The starting design is a nanobody modelled against a chemotaxis protein from Aeromonas, where it sits mainly on a helical stretch of the surface.

Target sequence: MKIIAQILSGTDITTATKDRDGRKVTTGQVKLLTTDPSQIIDVAITEEQVTAGYHGMLKTIAGKGPTEFMVEYRNGSFGDDNGRHRQFNGFRLVDLPASVQNAKA

Starting nanobody: ELQLVESGGGLVQAGGSLTVSCAASGDVSTIMGMGWSRQAPGKERELVAEIFFNGLIEYADTVKGRFTISRDNAKNTLYLQMNSLKPEDTAMYYCAAGLRKRGIPSRHWGQGTQVTVSG

Computed backbone of the complex, before any changes:
């Protein structure tokens, strides 16, 4: 889904590294300020997106005002590294905003 | 397709300096950022430094103040200048590029260049 939101500061983009199945996995998160109503939502940046550099690219639009974001709400389950059932819910980043894509030469 | 070729590795004494390079060729238009990682024998590969195409630079704490990453956009070449080298900096240094192609994120690795710090 498309939402109008902004990143207020580069510090609202973070990464974290965890052990998963005996290997290190780095994922990210970005806090988006929505309007109408004004809310902070947490949007996940997947491992693949972090390895591609999406978190660093998002920092170019921190403090630049509202733009259109492509997000997806996930609600489901998966097996973990021990075969245990796990549930998740929350927003994830679908792709970089066009404003970040258009900044490439 | 994208190709990454590292060069400039070698043997250097502790306290010395060395610059390694990574030339990118082929489908470079999909690159979102480039960086250096290193792997010492028996250890996991660790991120050393990254530079994003917007100019943002990040370093591992272990190399801050000693290493400088830079990119020559005209030559599509990434550099890592390593100063005040220590024996623990000994590793295979890999160039990597973060890619976004048709909305799909991926990462491409070079073959690596060996840096050995003696003393």
């Amino acid at each position: 889904m498309k939402i109008i939101a902004q990143i207020l500061s580069g510090t609202d983009i973070t990464t974290a590294t965890k052990d998963r199945d005996g290997r290190k996995v780095t994922t990210g998160q970005v806090k988006l300020l929505t309007t109408d109503p004004s809310q902070i939502i947490d949007v996940a940046i997947t491992e693949e997106q972090v390895t591609a550099g999406y978190h660093g690219m998002l920092k170019t639009i921190a403090g630049k005002g509202p733009t259109e974001f492509m997000v997806e709400y996930r609600n489901g389950s998966f097996g973990d590294d021990n075969g245990r059932h796990r549930q998740f819910n929350g927003f994830r980043l679908v792709d970089l905003p066009a404003s970040v894509q258009n900044a490439k030469a | 397709e994208l190709q990454l070729v590292e060069s400039g590795g070698g043997l250097v004494q502790a306290g010395g300096s060395l610059t390694v390079s990574c030339a990118a060729s082929g489908d470079v238009s999909t690159i979102m950022g480039m960086g250096w990682s290193r792997q010492a024998p028996g250890k996991e590969r660790e991120l050393v430094a990254e530079i994003f195409f917007n100019g943002l630079i990040e370093y591992a704490d272990t190399v801050k103040g000693r290493f400088t990453i830079s990119r020559d956009n005209a030559k599509n070449t990434l550099y890592l200048q390593m100063n005040s080298l220590k024996p623990e900096d000994t590793a295979m240094y890999y160039c990597a590029a973060g890619l976004r192609k048709r909305g799909i994120p991926s990462r491409h690795w070079g073959q690596g260049t060996q840096v050995t710090v003696s003393g």

All structures and binding effects described here are computed, not measured in a laboratory. Residues are numbered sequentially along each chain, without an antibody numbering scheme.

From CDR1, M32 rests on target M57. In CDR2, F52 covers target G53 and G56, N54 meets target T60, L56 lies against target G56 and K59, and E58 forms a salt bridge with that lysine. In CDR3, R100 lies along target Y54, pairs with target D95 and hydrogen-bonds to target Q101. P105 fits against target E48, Q49 and Y54, while R107 hydrogen-bonds to the backbone of target T51. Framework E44 touches target K24. Each design is made from, and compared with, the best so far, called the baseline.

Following S106R, the complex is predicted to be less stable. The CDR3 serine only grazes target A52, and with arginine the nanobody cannot be placed reliably. A long, charged side chain may be hard to accommodate there.

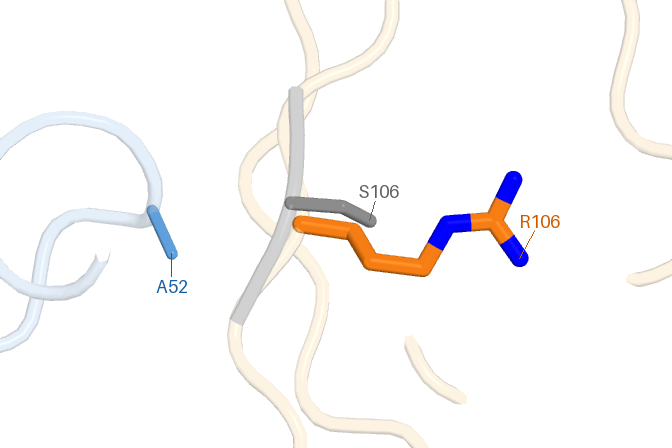
S106R beside target A52, with the old side chain in gray, the new one in orange and the target in blue. Throughout, dashed lines are the polar contacts of just the one model drawn; the text follows the consensus of the predictions, so the two can differ.

Computationally, the design carrying G98Y binds far less favorably than the baseline. This CDR3 glycine lightly touches target T51 and A52, and the tyrosine design has no dependable pose. Where a residue without a side chain already reaches the target, there is probably little room for a ring.

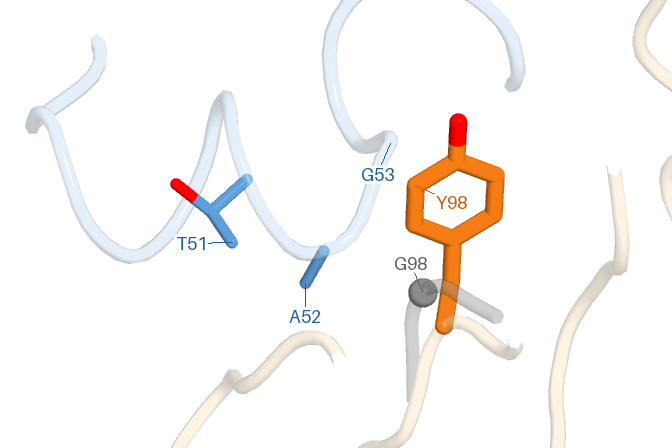
G98Y with target T51, A52 and G53.

The predicted consequence of L99F is weakened binding. The CDR3 leucine makes only marginal contact with target A52, and phenylalanine leaves the binding geometry uncertain. So slight a contact does not explain the loss.

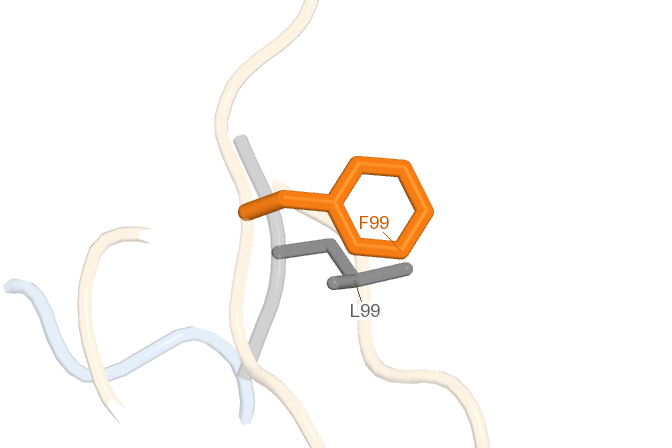
L99F, with no target residue near enough to be drawn.

Computed affinity following L99W turns out much lower. The light touch on target A52 again gives way to an uncertain pose. Since tryptophan fares worse than phenylalanine, aromatic bulk may disturb the loop or its approach to the target.

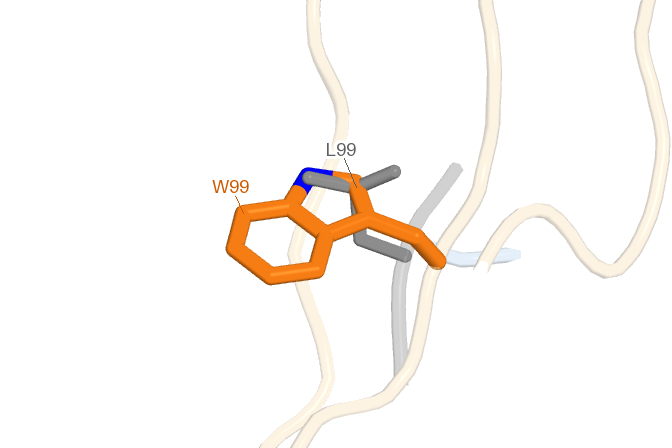
L99W, with no target residue within drawing range.

With F52W, the modelled complex is far less stable. The binder's phenylalanine lies over target G53 and G56, where the absence of side chains lets a flat ring approach the backbone. Tryptophan yields no trustworthy placement, suggesting that its larger ring system does not fit this patch.

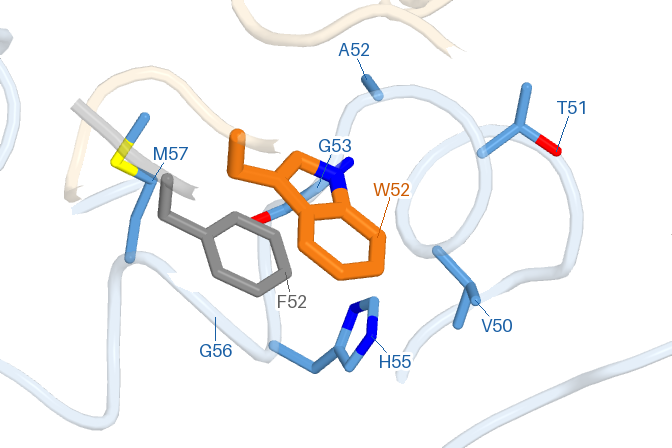
F52W against the target stretch from V50 to M57, including G53 and G56.

The design carrying G33A is computed to bind more favorably than the baseline. The CDR1 glycine has no steady contact, whereas alanine just reaches target A52 and G53. Binder N54 also gains a hydrogen bond to the backbone of target G56. The added methyl group may fill a small gap or steady the local backbone. G33A enters the baseline.

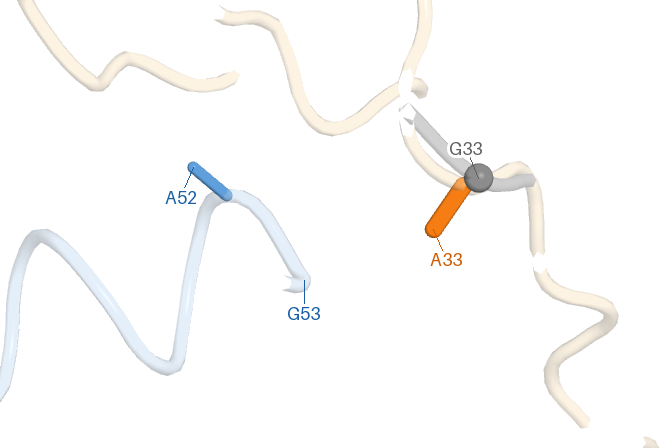
G33A next to target A52 and G53.

The expected consequence of M32L, E58L and L99S together is strengthened binding. In the baseline, binder M32 touches target M57 and K104; leucine keeps the former and trades the latter for target Y54 and L96, a hydrophobic group suited to its branched side chain. E58L gives up the salt bridge to target K59, and S99 grazes target A52 as leucine did. The backbone of binder S29 loses a hydrogen bond to target K104. Better packing plausibly outweighs these polar losses, although no substitution is tested alone. All three are carried forward.

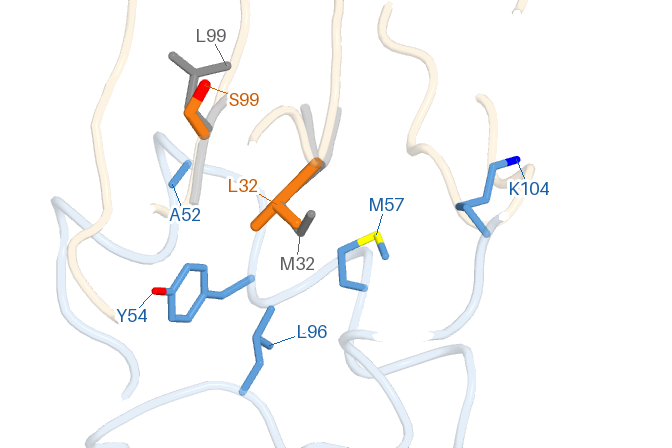
M32L and L99S with target A52, Y54, M57, L96 and K104.

Predicted affinity following L32D, A33I and G98A turns out far lower. No reliable pose remains. Aspartate would put a charge where L32 meets target Y54, M57 and L96, and the other substitutions add bulk near target A52. Any of these could contribute.

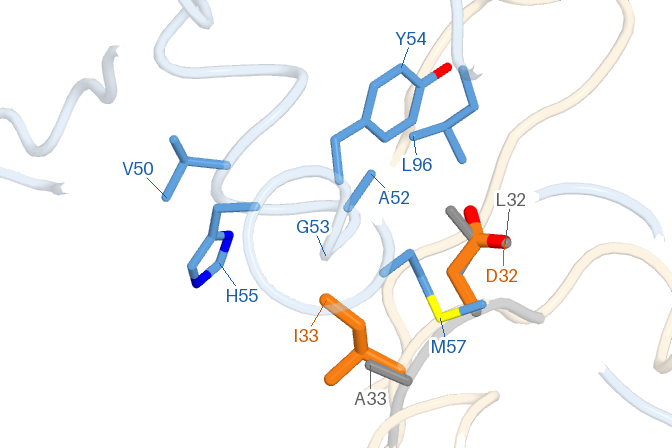
L32D and A33I laid onto the earlier design's pose, near target A52, G53, Y54, M57 and L96.

Following P105A, the computed complex is less stable. Alanine still touches target Q49 and Y54 but loses proline's contact with target E48. The proline ring probably supplies both packing surface and a restraint on the CDR3 backbone.

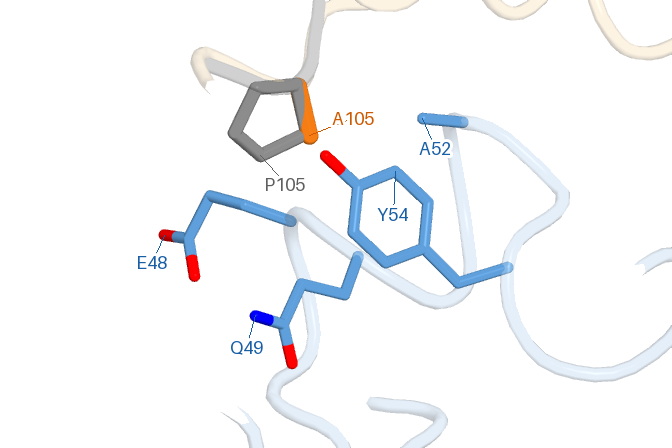
P105A with target E48, Q49, A52 and Y54.

Computationally, the design carrying R100G, S106T and R107N compares very unfavorably with the baseline. It removes the arginine that engages target Y54, D95 and Q101 and the one that bonds to target T51, while adding a methyl group near target A52. The nanobody no longer adopts a convincing pose. Losing the arginines is a likely cause, but the effects cannot be separated.

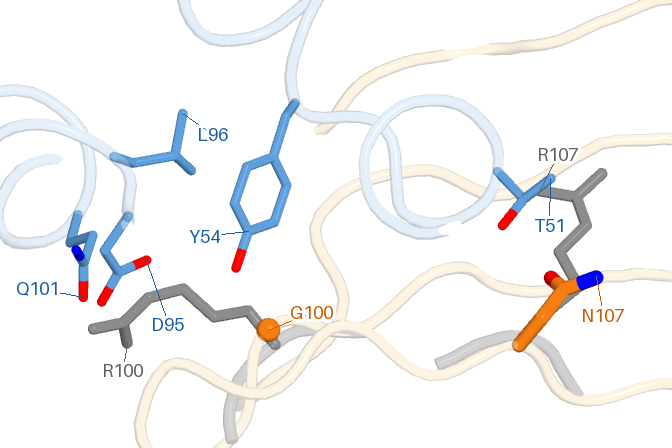
R100G and R107N with target T51, Y54, D95, L96 and Q101.

The modelled consequence of G103Y is weakened binding. The CDR3 glycine brushes target Y54 and D95, while tyrosine presses against D95 alone. Closer contact need not help: an aromatic ring is an indifferent partner for a carboxylate, and the loop may depend on glycine's flexibility.

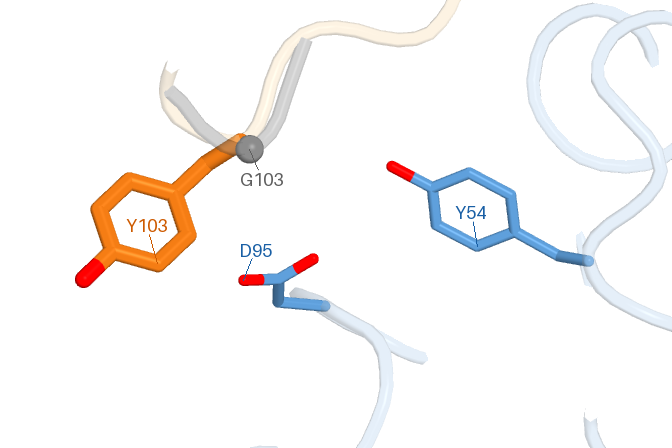
G103Y beside target Y54 and D95.

Affinity following N54S, P105W and R107S is predicted to be much lower. In the baseline, binder N54 hydrogen-bonds to target G56 and T60, P105 nestles against target E48, Q49 and Y54, and R107 bonds to target T51. The new design cannot be positioned with confidence. The serines may be too short to preserve those bonds, and tryptophan too large for the proline site.

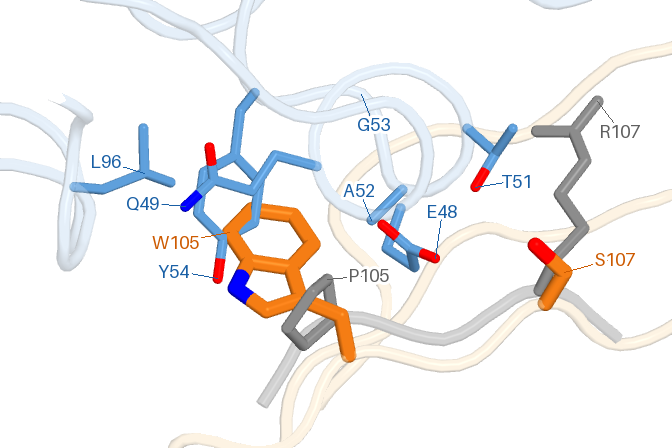
P105W and R107S laid onto the earlier design's pose, near target E48, Q49, T51 and Y54.

With P105Y alone, the complex is expected to be far less stable. Proline's fit against target E48, Q49 and Y54 gives way to an unresolved pose. Tyrosine costs more than alanine did, suggesting that this position tolerates extra bulk even less than it tolerates trimming.

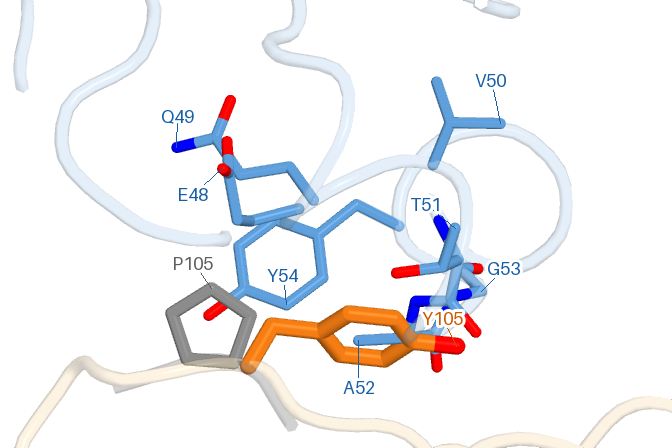
P105Y laid onto the earlier design's pose, alongside target residues E48 through Y54.

In the calculations, the design carrying F53A binds more favorably than the baseline. The CDR2 phenylalanine leans on target K104, near the end of the chain, whereas alanine sits against target M57 in the helical region. Removing the ring may let the loop settle more comfortably on the helix. F53A joins the baseline.

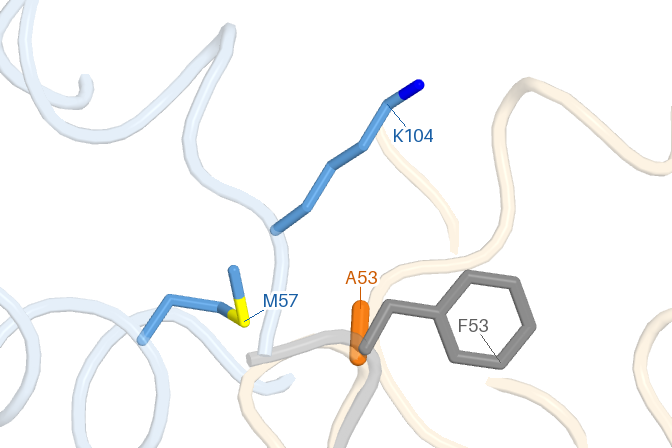
F53A with target M57 and K104.

The predicted consequence of R100I is weaker binding. Isoleucine keeps contact with target Y54 and reaches target L96, but forfeits the salt bridge to target D95 and the hydrogen bond to target Q101. Hydrophobic packing apparently cannot replace arginine's combination of a long aliphatic stem and a charged tip.

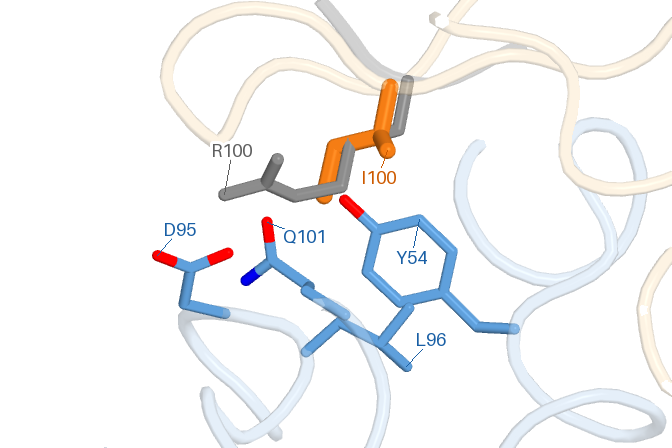
R100I among target Y54, D95, L96 and Q101.

Modelled affinity following G55A, S99R and R100Q turns out lower. Binder position 55 has no steady contact before or after, and position 99 still only skims target A52. Glutamine at 100 stays against target Y54, but a neutral hydrogen bond replaces the salt bridge to target D95, and contact with target Q101 disappears. This fits a preference for arginine, though the other substitutions may share responsibility.

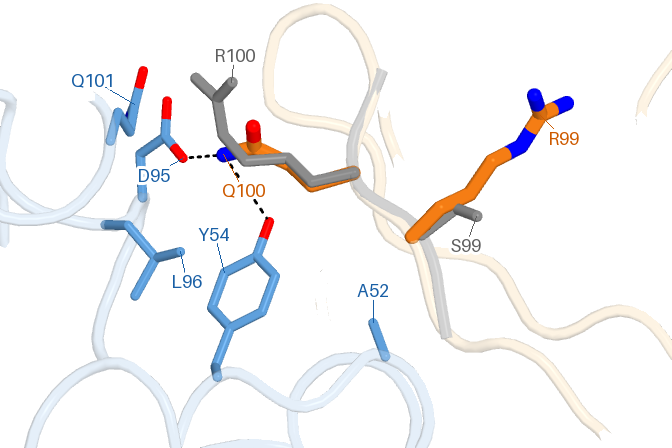
R100Q and S99R with target A52, Y54, D95, L96 and Q101.

Following A33I, L56A and R107G, the predicted complex is much less stable. Isoleucine makes firmer contact with target G53, but A56 no longer reaches target G56, and G107 loses the hydrogen bond and most of the contact with target T51. Binder L32 also parts from target L96. The larger residue at 33 may prop the surfaces apart while the shortened ones give up their hold, although their shares are unknown.

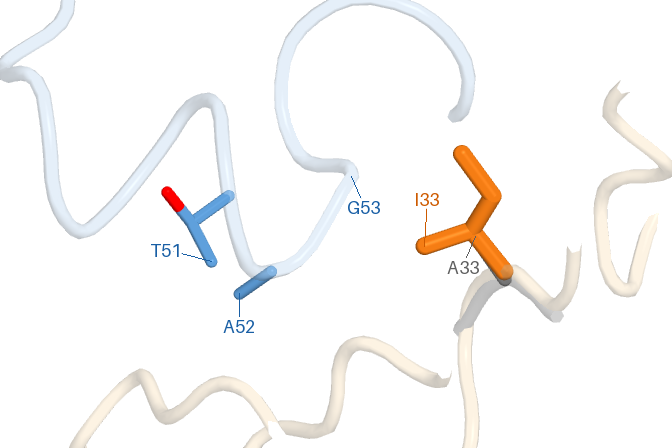
A33I near target T51, A52 and G53.

Computationally, the design carrying A53S, K101R and I104K binds comparably to the baseline. Serine exchanges alanine's packing on target M57 for glancing contacts with target M57, K104 and A105. Binder position 101 remains without a steady partner, and binder position 104 only brushes target Y54 with either side chain. These sites appear tolerant of this combination, but the substitutions are not kept.

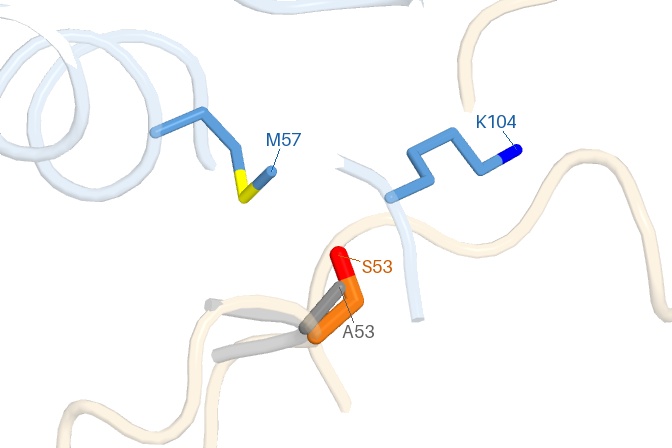
A53S beside target M57 and K104.

The best design overall carries M32L, G33A, F53A, E58L and L99S. It is predicted to bind far better than the starting nanobody, and its interface is modelled with confidence.

Final sequence: ELQLVESGGGLVQAGGSLTVSCAASGDVSTILAMGWSRQAPGKERELVAEIFANGLILYADTVKGRFTISRDNAKNTLYLQMNSLKPEDTAMYYCAAGSRKRGIPSRHWGQGTQVTVSG

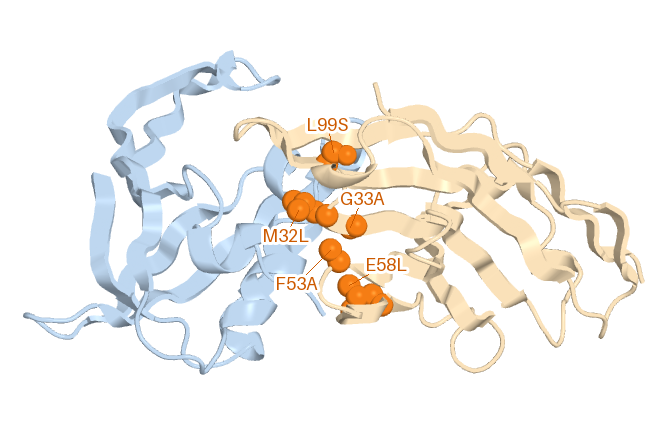
The whole final complex, with the target in pale blue, the binder in pale orange and side chains that differ from the start as orange spheres.

For this target, the predictions favor a close fit along its residues E48 to T60, with moderate side chains in the hydrophobic sites. Binder L32 packs among target A52, Y54, M57 and L96, while F52 lies over target G53, H55 and G56, with binder L56 alongside. Alanine is preferred to glycine at binder position 33 and to phenylalanine at 53. At binder position 105, compact proline suits target E48, Q49 and Y54 better than any replacement tried.

The favored polar contacts come from binder R100, reaching target D95 and Q101, from binder N54, bonding to target T60 and the G56 backbone, and from binder R107, bonding to the target T51 backbone. The evidence is most direct for R100, since the others change only in combinations. The salt bridge to target K59 appears dispensable, at least alongside M32L and L99S.

The predictions disfavor tryptophan at binder position 52, aromatic rings at 98, 99, 103 and 105, and arginine at 106. Less directly, they also argue against a negative charge at 32 and isoleucine at 33. They favor keeping the polar anchors and using compact side chains where the two surfaces already lie close.